# Tuning a minibinder against a DUF2283 protein

The target is a bacterial DUF2283 domain-containing protein, or possibly one domain of it. Its binding site consists mostly of β-strands, with adjoining loops and a little helix.

Target sequence: MAKKSTVRVWYDKEADFLEVIFEKKPGYFRETSHDQVMEKVDRNGHVIGFHILRASRIRKPLEVHLA

Starting binder sequence: QLSAKERAFRRFLRRRRNRKAKMSEITVEPPAGGADNPDNFILYINDDDDEDEEDRRILRIIRRILRPLVRLYLRLLRRKRQ

In silico complex, binder last:
Amino acid sequence: MAKKSTVRVWYDKEADFLEVIFEKKPGYFRETSHDQVMEKVDRNGHVIGFHILRASRIRKPLEVHLA
Amino acid sequence: QLSAKERAFRRFLRRRRNRKAKMSEITVEPPAGGADNPDNFILYINDDDDEDEEDRRILRIIRRILRPLVRLYLRLLRRKRQ
């Protein structure tokens, strides 16, 4: 049976910055193929969040290719 | 060695501690198991304080960006569990 989960989202309008956190764990931020997107990765290599620079400038469906 | 993007991001994290920001808790309901598309999940966004146009604009930004990211995250979870 699938369970609902909570995603925490912060938007800073002065910096135009969006934080999306799927799992509250220690981790590191890494660049992605998209110049506006950083990914947060735990020590096991699992993606646990994203940070979006200049979020209001994104008008089309977001495409991210992870390395 | 840190990229310019990562350095700017770390400065943002330090500033966030002392700054007013809109935080939202969004519920993700995964798709039903039967004949569903695994990319067909449901987002529930709490907007109890939607009293002005600025809040509605922020929610539009969040909705536009959040669905592709959640889809990507769920696909990555599936690949790890296979």

The 82-residue binder pairs its own strand with the target strand spanning Ser5 to Tyr11. Its first helix lies near target Phe17, and its second runs across hydrophobic target residues including Leu18, Phe50 and Ile52. All structures and binding effects here are computed, and only experiments could confirm them.

Each mutant is built on and compared with the current lead, initially the starting design. Mutations always refer to the binder.

## 1. E25P/I58L

For this mutant, predicted affinity declines. Binder Glu25 originally forms a salt bridge with target Arg8, and binder Ile58 touches target Tyr11. The mutant cannot be placed reliably. Proline may distort the pairing strand, but the two mutations are not separated.

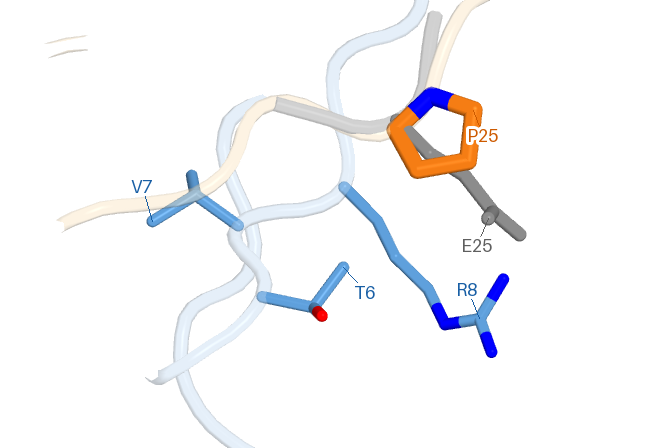
E25P beside target Thr6, Val7 and Arg8, with the old side chain gray, the new one orange and target residues blue. Throughout, dashed lines are the polar contacts of just the one model drawn; some don't hold up in repeat predictions, and the text doesn't count them.

## 2. I26Q

I26Q gives a worse predicted binder. Binder Ile26 makes a backbone hydrogen bond with target Val7 and rests against target Val9. The mutant's position is uncertain, but a polar amide plausibly suits these nonpolar neighbours poorly.

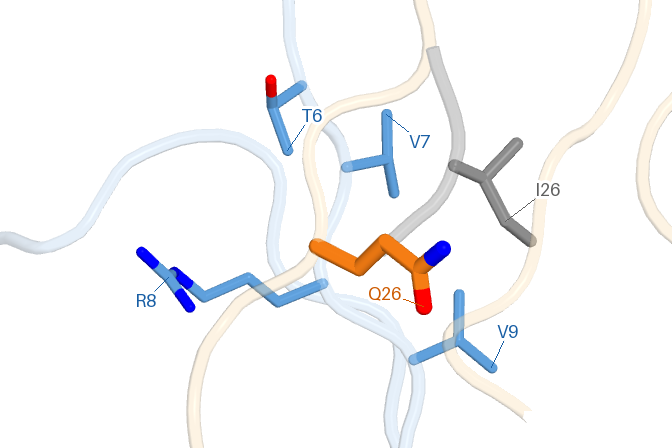
I26Q laid onto the earlier pose, beside target Thr6 through Val9.

## 3. F12S

The likely effect of F12S is that binding gets neither stronger nor weaker. In the binder's first helix, Phe12 touches target Asp12 and Phe17, whereas serine finds no lasting partner. The ring appears dispensable.

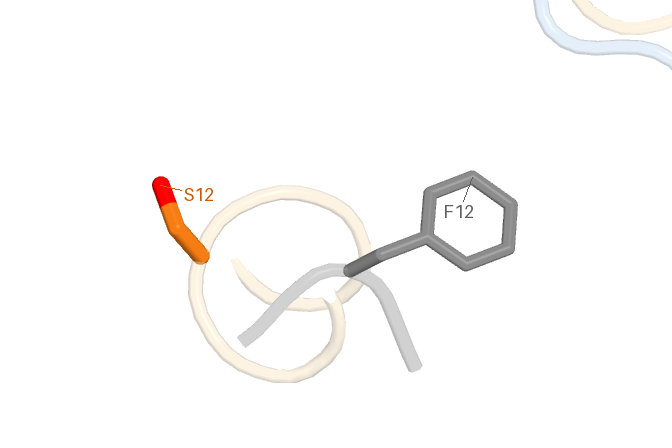
F12S with the old binder laid onto the new pose and no target residue close enough to draw.

## 4. S24F

Swap in S24F and predicted binding becomes far stronger, making this the current lead. Both residues form the same backbone hydrogen bond with target Val9. Nearby, target Asp12 trades its salt bridge with binder Arg19 for one with binder Arg15, and also meets binder Ala21. The ring adds no direct contact to explain so large a gain; it may stabilize the binder's strand.

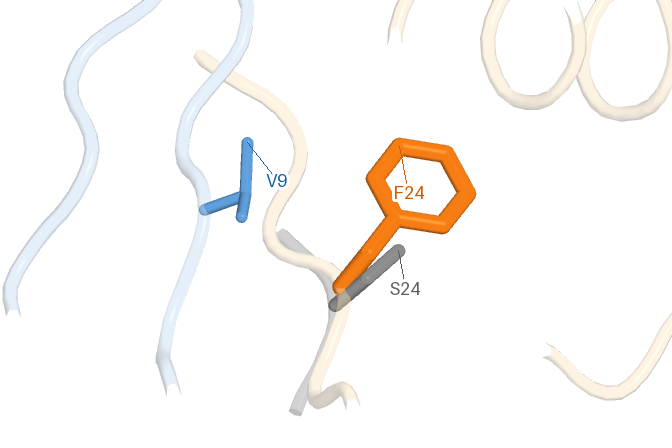
S24F beside target Val9.

## 5. F24I/I58L

Next to the current lead, this mutant is predicted to bind worse. Binder position 24 keeps its backbone bond, and position 58 still touches target Tyr11. However, binder Lys5 loses target Met38 and Leu53, and binder Phe12 loses target Trp10. Both replacements remain hydrophobic, so shape may matter, though either could be responsible.

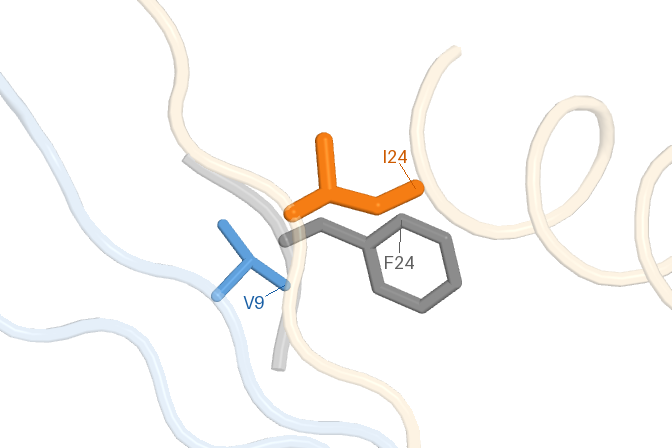
F24I beside target Val9.

## 6. S3N/R16I

For S3N/R16I, computed affinity holds steady. Binder loop position 3 has no persistent contact either way. In the first helix, Arg16 touches target Trp10 and pairs with target Glu19; isoleucine instead meets target Ala15 and Phe17. New nonpolar packing may offset the lost salt bridge.

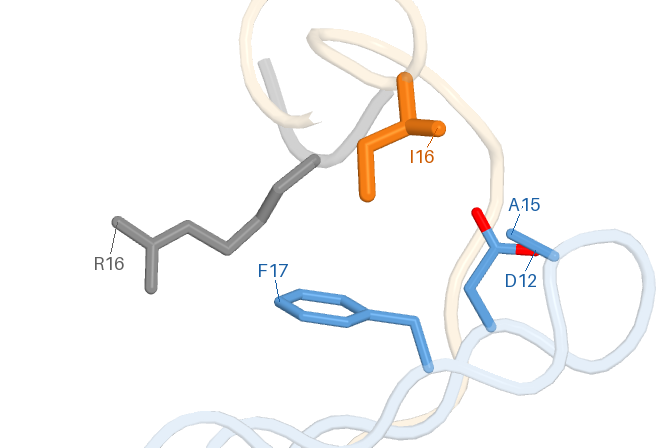
R16I near target Asp12, Ala15 and Phe17, with the old binder laid onto the new pose.

## 7. K80R

K80R brings no appreciable change in predicted binding. Late in the binder's second helix, both side chains touch target His46. Arginine adds a salt bridge with target Glu23 but also approaches target Lys25, so attraction and repulsion may cancel.

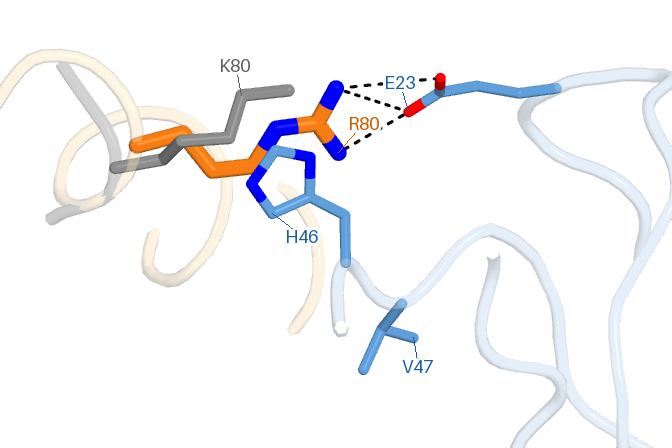
K80R with target Glu23, His46 and Val47.

## 8. R16I

The expected effect of R16I alone is that binding stays about the same. Isoleucine again gives up target Trp10 and Glu19 for target Phe17, while binder Phe9 gains target Met38 and Leu53. The salt bridge seems replaceable without help from S3N.

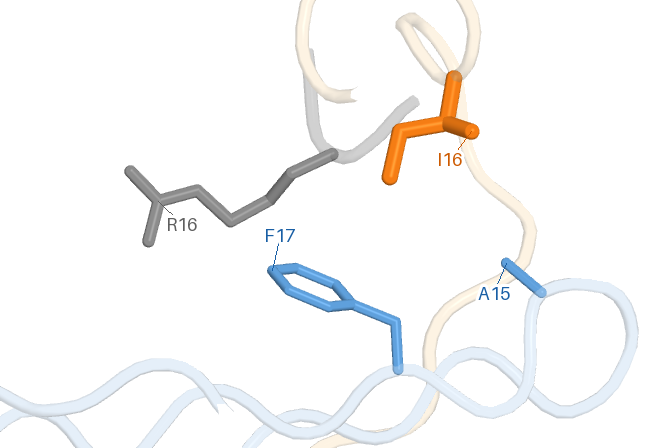
R16I near target Ala15 and Phe17, with the old binder laid onto the new pose.

## 9. F12S

Swap F12S into the lead, which now carries S24F, and modelled binding is much as before. Binder Phe12 here touches target Trp10, Asp12, Phe17 and Glu19; serine retains only Phe17. Binder Arg15 also loses its salt bridge with target Asp12. A well-connected residue is not necessarily essential.

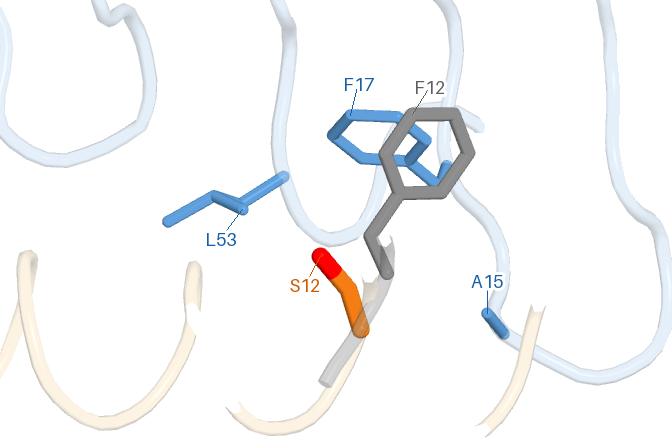
F12S near target Ala15, Phe17 and Leu53, with the old binder laid onto the new pose.

## 10. K5L

Next to the current lead, K5L is predicted to bind equally well. Lys5, in the binder's first helix, lies against target Met38 and Leu53, and leucine keeps the methionine contact. A positive charge appears unnecessary here.

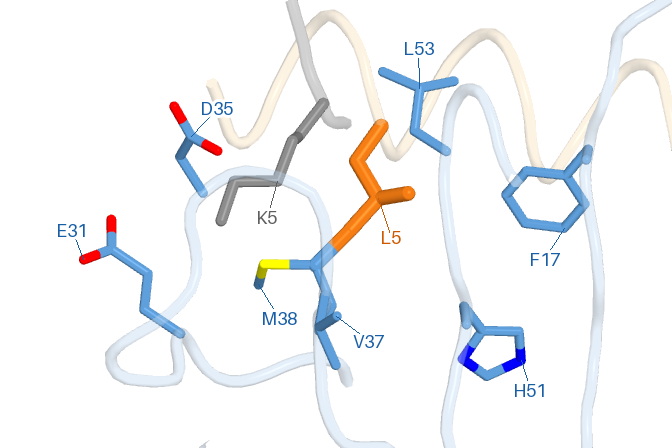
K5L among target residues including Glu31, Met38 and Leu53.

## 11. I26F/L76E

For I26F/L76E, predicted affinity improves, and both mutations join the current lead. Binder Phe26 keeps the backbone bond with target Val7 and reaches target Val9, which isoleucine no longer touches in the preceding lead. In the second helix, Glu76 contacts target Val47 and Leu66 just as leucine does. Better packing by the larger ring is plausible, but neither mutation is tested alone.

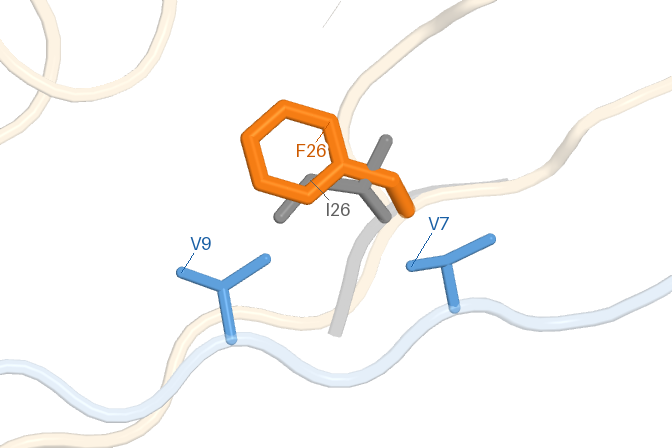
I26F beside target Val7 and Val9.

## 12. R11V/Y73I

R11V/Y73I makes a worse predicted binder. Binder position 11 has no stable target contact before or after. Tyr73, in the second helix, touches target Phe22, Glu23 and Val47 and hydrogen-bonds to that glutamate. Isoleucine, with no hydroxyl to offer, meets only target Val7 and Phe22, and the binder shifts position.

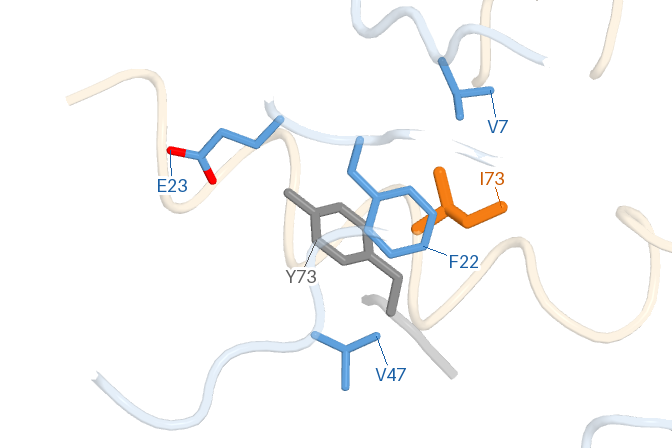
Y73I with target Val7, Phe22, Glu23 and Val47.

## 13. R11K/Y73I

The predicted effect of R11K/Y73I is that binding gets weaker. Binder Lys11 preserves the charge and still lacks a steady partner, while Ile73 again forfeits target Glu23 and Val47. Two declines with different residues at position 11 suggest that losing tyrosine is the cause, although Y73I is never isolated.

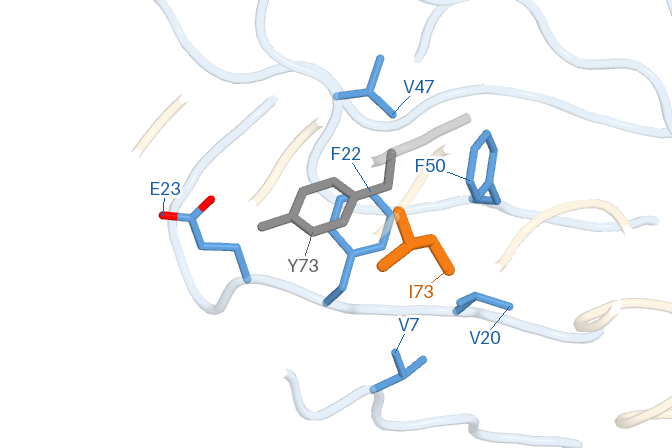
Y73I among target residues including Phe22, Glu23, Val47 and Phe50.

## 14. K5R/R81M

Swap in K5R/R81M and the mutant is expected to bind much like the current lead. Binder Arg5 preserves the salt bridge that lysine now makes with target Glu31, while its hydrogen bond moves from the backbone of target Asp35 to that of His34. Binder position 81 only grazes target Met1 either way, so probably contributes little.

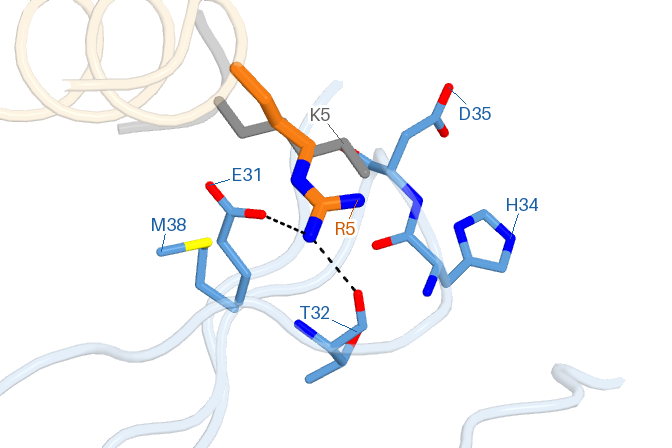
K5R near target Glu31, His34 and Asp35, with the old binder laid onto the new pose.

## 15. F9V

Next to the current lead, F9V is predicted to bind better, and it is carried forward. Valine keeps the contacts with target Phe17 and His51 and adds target Phe29, while binder Lys5 gains packing against target Glu31 and Asp35. A smaller side chain may let the first helix settle more comfortably against this aromatic patch.

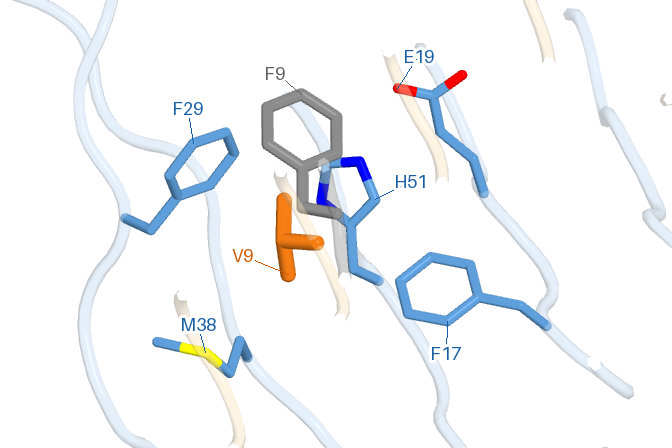
F9V among target residues including Phe17, Phe29 and His51.

## 16. E25D/R64Q

For E25D/R64Q, modelled affinity holds steady, so the lead is unchanged. Though shorter, binder Asp25 still touches target Thr6 and pairs with target Arg8. In the second helix, Gln64 keeps a hydrogen bond to the backbone of target Ile58. It also exchanges arginine's packing and like-charge encounter with target Arg59 for a hydrogen bond to that residue's backbone, apparently an even trade.

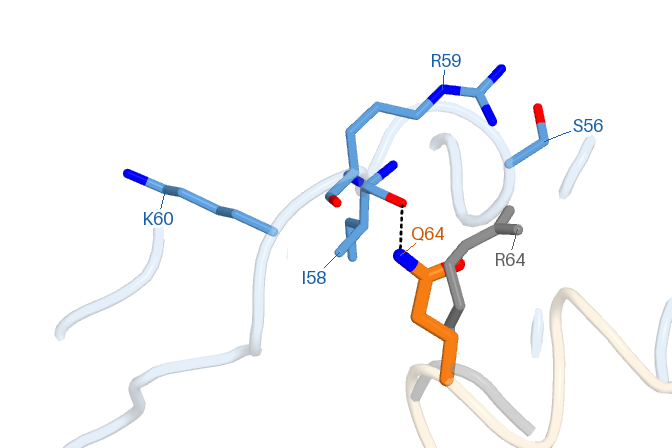
R64Q beside target Ser56, Ile58, Arg59 and Lys60.

## What this target wants

The best design is mutant 15, carrying F9V/S24F/I26F/L76E. It has a confidently modelled interface and is predicted to bind far better than the start.

Final sequence: QLSAKERAVRRFLRRRRNRKAKMFEFTVEPPAGGADNPDNFILYINDDDDEDEEDRRILRIIRRILRPLVRLYLRELRRKRQ

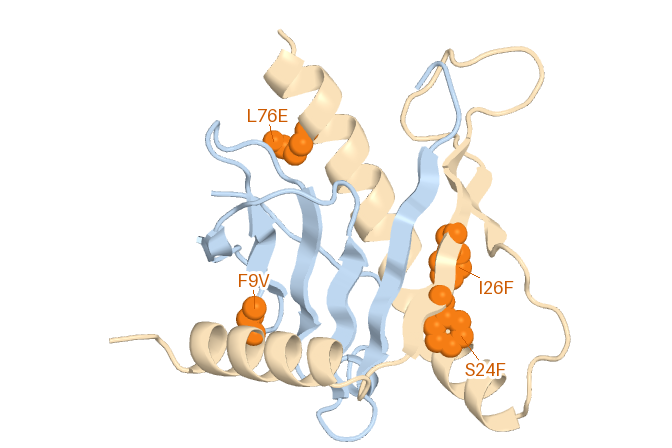
The final complex, with the target pale blue, the binder pale orange and side chains that differ from the start as orange spheres.

The predictions favor a binder strand that pairs through the backbones of positions 22, 24, 26 and 28. Phenylalanine at 24 gives the largest gain, while phenylalanine at 26 is favored in combination with Glu76. Either acidic residue at 25 can reach target Arg8.

On the binder's first helix, they favor compact, hydrophobic valine at 9 and tolerate the changes tried at 5, 12 and 16. On the second, they favor Tyr73, which combines ring packing with a hydrogen bond to target Glu23. Binder Ile61, Ile62, Ile65, Leu66, Leu69 and Leu72 form a broad hydrophobic contact face, though none is varied here.

The predictions argue against glutamine at binder position 26. Less certainly, because they appear only in paired mutants, proline at 25, isoleucine at 24 or 73, and leucine at 58 are also disfavored.